Designing an antibody Fv against UPF0346 protein SP_0947

The target is UPF0346 protein SP_0947. The site in question combines helices and loops, with hydrophobic side chains set among several acidic ones.

Target sequence: MRKSFYTWLMTERNPKSNSPKAILADLAFEESAFPKHTDDFDEVSRFLEEHASFSFNLGDFDSIWQEYLEH

Starting Fv: VH: EVQLVESGGGLVKPGGSLKLSCTASGFTFSRYHMSWVRQTPEKRLEWVAFIKGSGSKKYYPDTVKGRFTISRDNAENTLYLQMSSLKSEDTAIYYCARQYIAGMDYWGLGTTLTVSS VL: DIQMTQSPSSLSASLGGRVTITCKASQDIRRLLAWYQHKPGKGPRLLIHYASALAPGIPSRFSGSGSGRDYSFSISNLEPEDVATYYCLQTRSLPSFGAGTKLELK

Predicted complex (target, then binder):
Amino acid sequence: MRKSFYTWLMTERNPKSNSPKAILADLAFEESAFPKHTDDFDEVSRFLEEHASFSFNLGDFDSIWQEYLEH
Amino acid sequence: EVQLVESGGGLVKPGGSLKLSCTASGFTFSRYHMSWVRQTPEKRLEWVAFIKGSGSKKYYPDTVKGRFTISRDNAENTLYLQMSSLKSEDTAIYYCARQYIAGMDYWGLGTTLTVSS
Amino acid sequence: DIQMTQSPSSLSASLGGRVTITCKASQDIRRLLAWYQHKPGKGPRLLIHYASALAPGIPSRFSGSGSGRDYSFSISNLEPEDVATYYCLQTRSLPSFGAGTKLELK
């Protein structure tokens, strides 16, 4: 059974990194409404599309999701 | 290589309309959110429209809301800006820009709109 | 809306020198700030994103720092190619730019 996307993403937090993954992790950590219990791409994507701070700061979410799928 | 090429600028009278185009290449266009940004004659940069990669969500500042419409055709790798009810304040160089992490990483060379009597 | 106050509006500096430009946001932008170089006839060029991360291909003589509302951008070892206008951009909310800083060489 795969960890939720949020649970995986929190293990990838790195305050010394400016990678797309690390930035998304910081944004997700600060957003209390972020979906924490899903492994569904469409659910997370819909959340990101509906929240402006994520919209203007993530040009290629698919690459991060692919890393999730491979771990 | 990422390329963005804007076109469709010109001279328009106040109240007129014009549609800008931006052709994208060198990346998977549908995966990226896109924006239009303009540079005014005073050399200020102003963001004027944003669209999600899917086209499902759009944002505008109040200065253009209701007059400008951003759209995209992902099959043709093309971004559009339909402008109507044009004002002299809309005179600017219009850039197509690809959204990235905390900013926009690739921009075109721009296309010029002049709104004048 | 978040307003960006960029200063100075212009500056003049010598080859090989160092300049610093600042942007202050009207509210906390959580490092969601980029720096751009803009030359006439070209599109803006991304130099720094996320306050301090160099964009690909950008020389390390460009640097950025800051947090909260206060951000700085510096160019060291100034070269003739650095003559340009520089802008900050926040993306914490609906994007907005600083007014720009025109850099000239003495």

Residues are numbered sequentially along each chain, not by an antibody scheme, and binder residues are marked VH or VL. Every structure and every effect on binding here is a computational prediction, not a measurement.

At the start, target F56 lies against VH W47, F50 and Y59 and VL L94 and P95. VH I101 covers target P20 and I23, while VH R31 forms salt bridges with target D60 and D62. Each step mutates the working design, the best one so far.

1. Could VH F50H/G103K boost binding to the target? No, it is predicted to reduce binding sharply. VH F50 in CDR-H2 rests against target S55 and F56, and VH G103 in CDR-H3 grazes target F56 and N57. The variant cannot be placed reliably. A more polar ring or a long, charged side chain may suit this patch poorly, and the starting design stays.

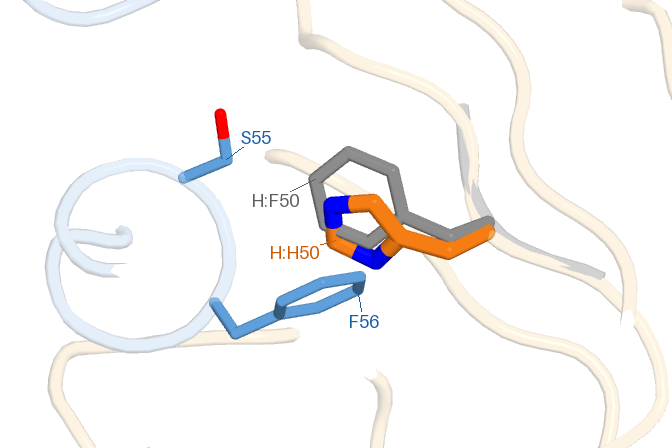
VH F50H, laid onto the earlier design's pose near target S55 and F56, with the old side chain gray, the new one orange and target residues blue. The close-ups each come from a single predicted structure, whose polar contacts are dashed; only those that persist from model to model count as bonds in the text.

2. How would VL Y50I/P95Y change the interaction? It would weaken it greatly in the model, leaving no dependable pose. VL Y50 in CDR-L2 contacts target I23 and hydrogen-bonds to target D26, while VL P95 in CDR-L3 meets target F56. Isoleucine cannot supply that hydrogen bond, though either mutation could be responsible. Both are dropped.

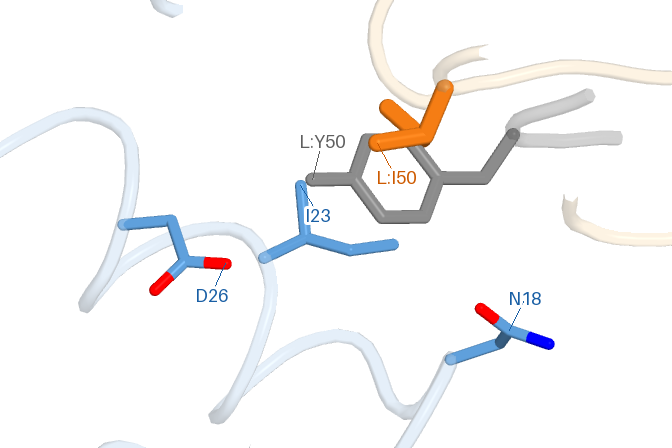
VL Y50I with target N18, I23 and D26.

3. What is the net effect of VH K57N with VL R31L? Essentially none is predicted. In CDR-H2, VH N57 turns a glancing contact with target E49 into packing and a hydrogen bond to its backbone, while VL L31 in CDR-L1 loses a faint touch on target N18. Elsewhere, VH R31 loses target D62 and VH Y32 stops packing against target G59 and D60, perhaps cancelling the gain. The working design stands.

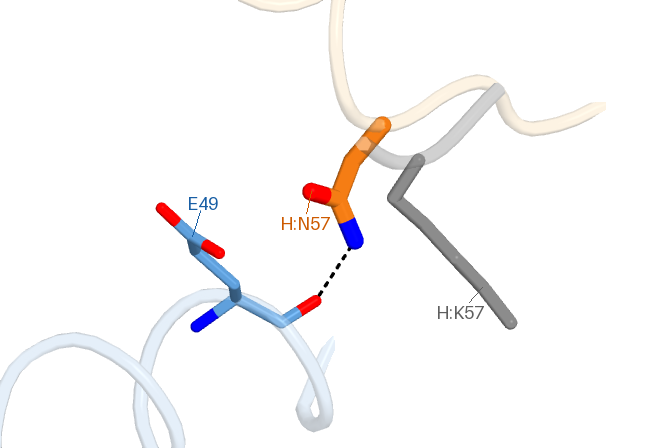
VH K57N beside target E49.

4. Is VL R31S/T91N an improvement? No, it is a predicted step backward and is discarded. VL R31 only brushes target N18, but VL T91 in CDR-L3 hydrogen-bonds to target N57 through both backbone and side chain. Asparagine may upset that geometry, although the new pose is too uncertain to tell.

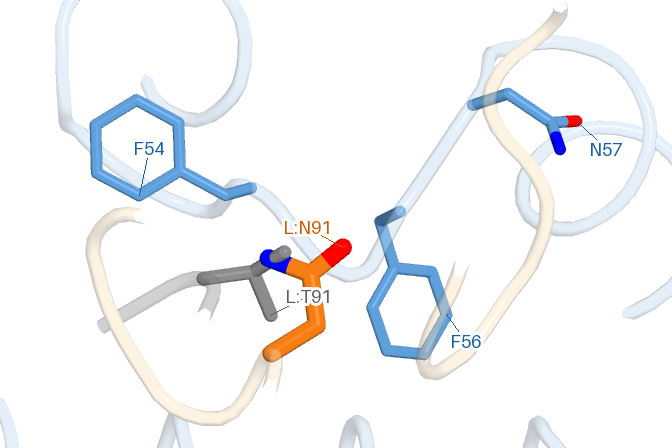
VL T91N with target F54, F56 and N57.

5. Is binding preserved with VH A102I and VL L32R? Yes, predicted binding is essentially preserved. VL R32 in CDR-L1 trades leucine's packing against target L27 and N57 for a salt bridge with target E30. In CDR-H3, VH I102 loses alanine's backbone hydrogen bond to target N57. The pose shifts, bringing VH R31 onto target L58 and taking VH F50 and Y59 off target F56. The exchanges seem to balance, and neither mutation is kept.

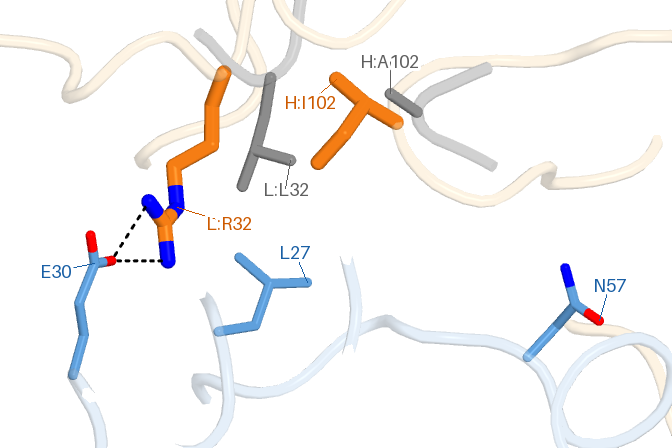
VL L32R and VH A102I with target L27, E30 and N57.

6. In the model, does VH Y100F with VL P95E tighten or loosen the complex? It loosens it, so the pair is set aside. VH Y100 in CDR-H3 skims target P20 and the stretch from F56 to G59, and VL P95 lies against target F56. No trustworthy pose emerges, but glutamate may be unwelcome beside an aromatic ring on an acidic surface.

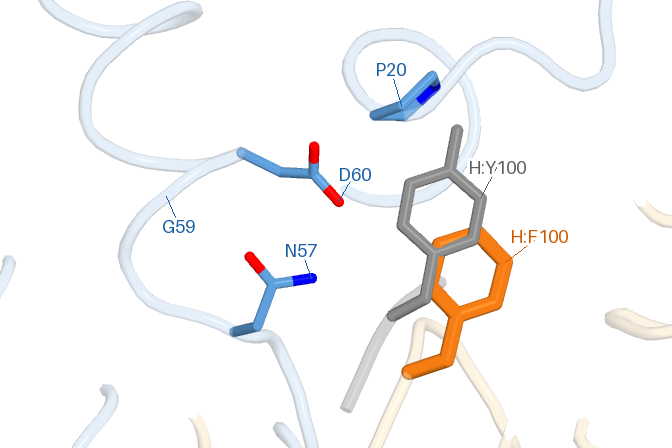
VH Y100F with target P20, N57, G59 and D60.

7. Could VL S52Q/R92K boost binding? Yes, a boost is predicted, and this becomes the working design. Before and after, VL position 52 in CDR-L2 only grazes target N18, as VL position 92 in CDR-L3 does target S53. VH R31 even loses its salt bridge to target D62, and VH Y32 its packing against target G59 and D60. The contacts do not explain the gain.

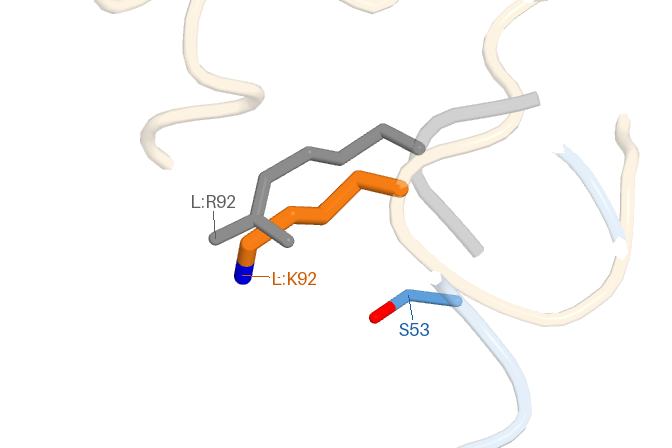
VL R92K beside target S53.

8. How would VH Y32F with VL L32Q change the interaction? It is expected to weaken it. VH Y32 in CDR-H1 now has no stable contact, and phenylalanine scarcely reaches target G59. VL Q32 stays against target L27 and replaces packing against target N57 with a hydrogen bond. These small changes offer no clear cause, and the pair is not adopted.

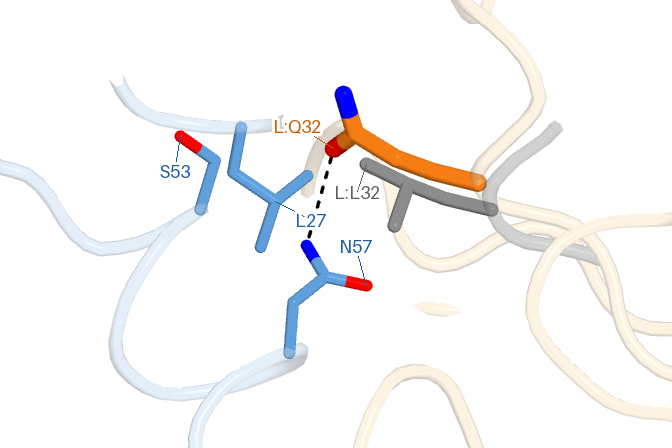
VL L32Q with target L27, S53 and N57.

9. What is the net effect of VH R31Y with VL L94A? A net loss in predicted binding. In CDR-H1, VH Y31 settles against target L58 and G59 and adds a backbone hydrogen bond, where arginine only brushed G59. However, VL A94 in CDR-L3 gives up leucine's contact with target F56, and VH F50 and Y59 lose contacts with target S55, E49 and A52. Those losses plausibly outweigh the gain, and the working design stands.

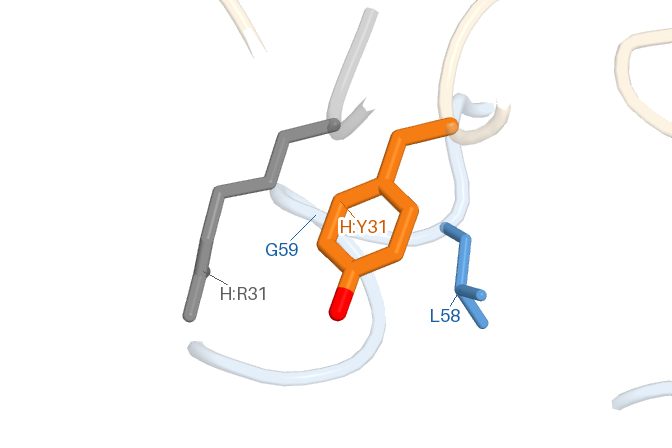
VH R31Y with target L58 and G59.

10. Is VL L32Q/P95F an improvement? Yes, the model finds it one, and both mutations are carried forward. VL Q32 keeps target L27 but leaves N57, while VL F95 lightly touches target S55 in place of proline's contact with F56. The pose shifts: VH R31 gains backbone hydrogen bonds to target L58 and G59, and VH F50 and Y59 release target F56. Since VL L32Q was also in the losing pair of step 8, the benefit may come from this overall repositioning.

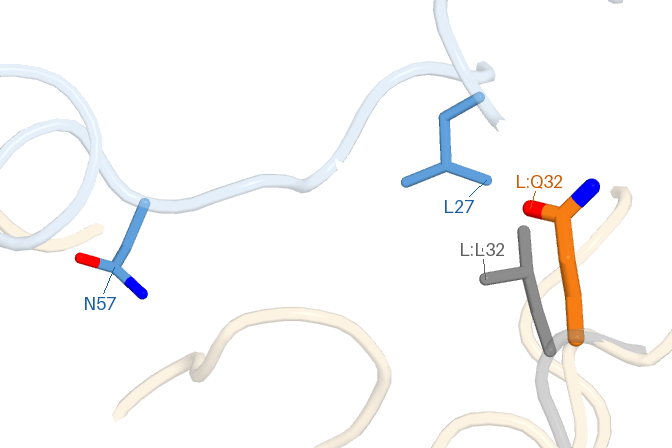
VL L32Q with target L27 and N57.

11. Is binding preserved with VH I101M and VL A53N? No, predicted binding falls steeply, and both are rejected. VH I101 in CDR-H3 now nestles against target P20, I23, F56 and D60, and VL A53 in CDR-L2 meets target N18. The variant has no reliable pose. Flexible methionine may fit less snugly than branched isoleucine, or asparagine may crowd target N18.

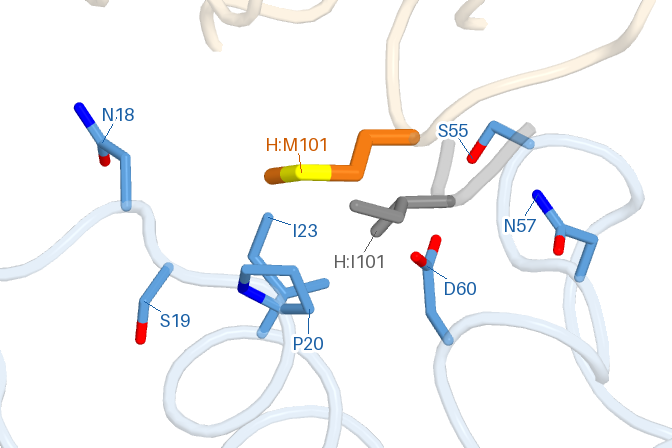
VH I101M with target residues including P20, I23 and D60.

12. Does VH S56P with VL H49A tighten or loosen the modelled complex? It loosens it, and neither is kept. VH S56 in CDR-H2 hydrogen-bonds to the backbone of target E49, and framework residue VL H49 skims target I23. Both contacts disappear. Proline cannot donate a hydrogen bond and constrains the loop, which may account for the decline.

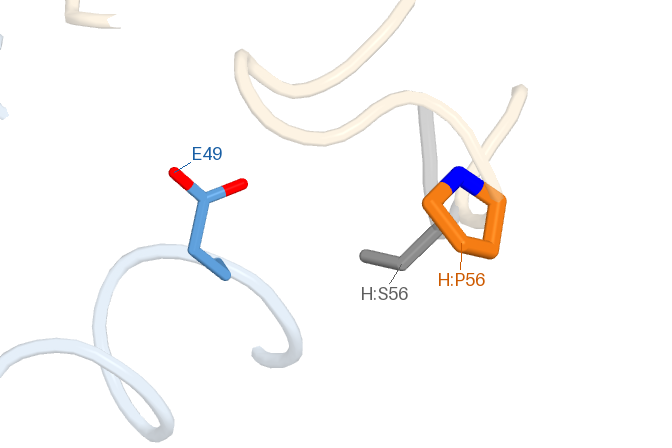
VH S56P beside target E49.

13. Could VH I101V with VL Y50N boost binding? No, a large reduction is predicted, with no convincing pose. Valine offers less hydrophobic surface to target P20, I23 and F56, and asparagine lacks the ring that lies against target I23 and D26. Either truncation could leave this patch poorly covered, and the working design is unchanged.

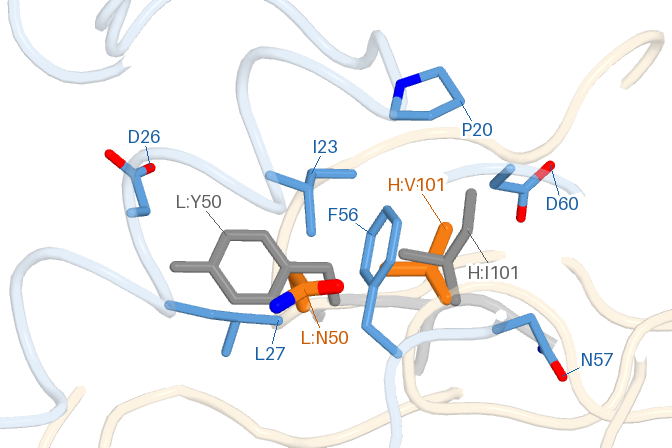
VH I101V and VL Y50N with target residues including P20, I23, D26 and F56.

14. How would VH Y32F with VL R30K change the interaction? It would strengthen it, by the model's estimate, and both join the working design. VH F32 lies against target N57 and G59 just as tyrosine does. VL K30 in CDR-L1 keeps arginine's salt bridge to target E30 without its packing. The contacts leave the gain unexplained, though the pose adopted since step 8 may suit phenylalanine better.

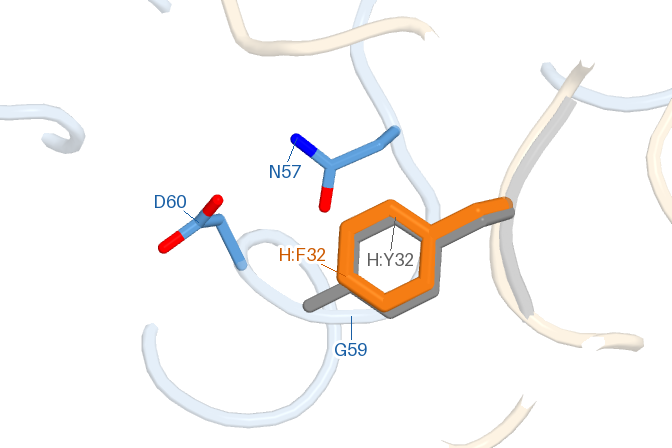
VH Y32F with target N57, G59 and D60.

15. What is the net effect of VH I101V with VL A53Q? A heavy net loss in computed binding, so both are discarded. The new contacts cannot be read with confidence. Valine again shortens the side chain facing target P20, I23 and F56, while glutamine adds bulk beside target N18. Either could spoil a close fit.

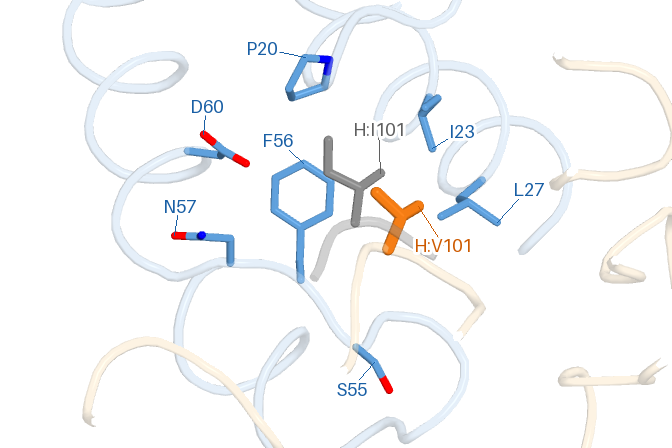
VH I101V with target residues including P20, I23 and F56.

16. Is VH Q99G with VL K30R an improvement? No, it is a large predicted step backward and is not kept. VH Q99 in CDR-H3 both contacts and hydrogen-bonds to target S55, whereas glycine merely grazes target N57. VL R30 retains the salt bridge to target E30 and regains packing. Losing glutamine seems the likelier cause, although undoing part of step 14 may contribute.

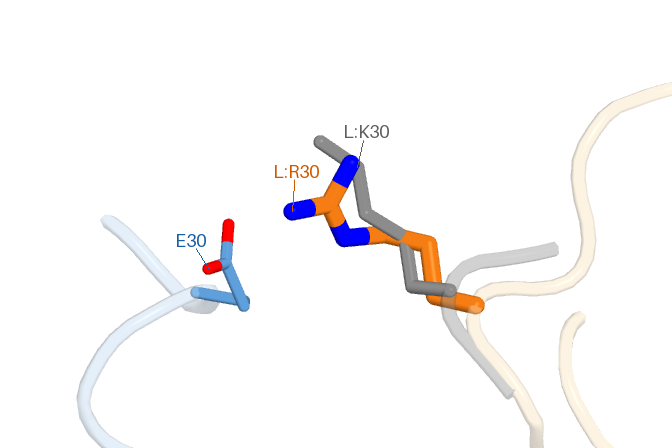
VL K30R beside target E30.

The best design is that of step 14, carrying VH Y32F and VL R30K/L32Q/S52Q/R92K/P95F. It is predicted to bind far better than the start, with moderate confidence in the modelled interface.

Final Fv: VH: EVQLVESGGGLVKPGGSLKLSCTASGFTFSRFHMSWVRQTPEKRLEWVAFIKGSGSKKYYPDTVKGRFTISRDNAENTLYLQMSSLKSEDTAIYYCARQYIAGMDYWGLGTTLTVSS VL: DIQMTQSPSSLSASLGGRVTITCKASQDIKRQLAWYQHKPGKGPRLLIHYAQALAPGIPSRFSGSGSGRDYSFSISNLEPEDVATYYCLQTKSLFSFGAGTKLELK

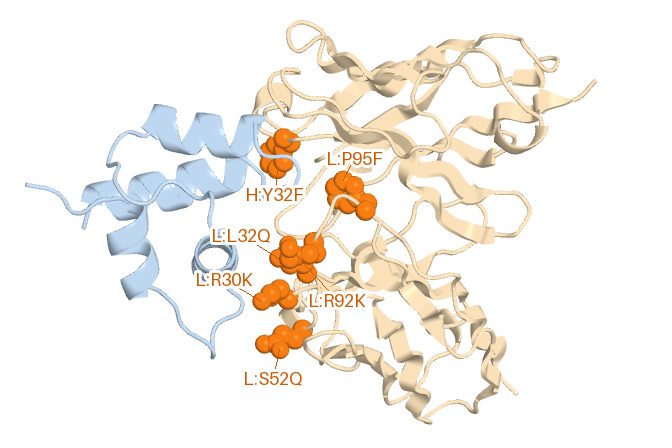
The final complex, with the target pale blue, the binder pale orange and side chains that differ from the start as orange spheres.

What does this target want from a binder? The predictions favor hydrophobic cover for target P20, I23 and F56 from isoleucine at VH 101, with tyrosine at VL 50 over target I23, D26 and L27, and a small alanine at VL 53 beside target N18. They favor hydrogen-bonding side chains along target L48 to S55, supplied by VH K52, S54, S56 and Q99. Positive charges at VH 31 and VL 30 meet target D62 and E30, and an aromatic ring at VH 32 covers target N57 and G59.

The predictions disfavor variants that replace VH I101, VH F50, VL Y50 or VL T91, enlarge VL A53, trim VL L94, or remove the polar groups of VH S56 and Q99. At VL 95, phenylalanine appears in a winning pair, while tyrosine and glutamate appear in losing ones. Because every mutation comes with a partner, each of these preferences is an inference that may depend on the pose.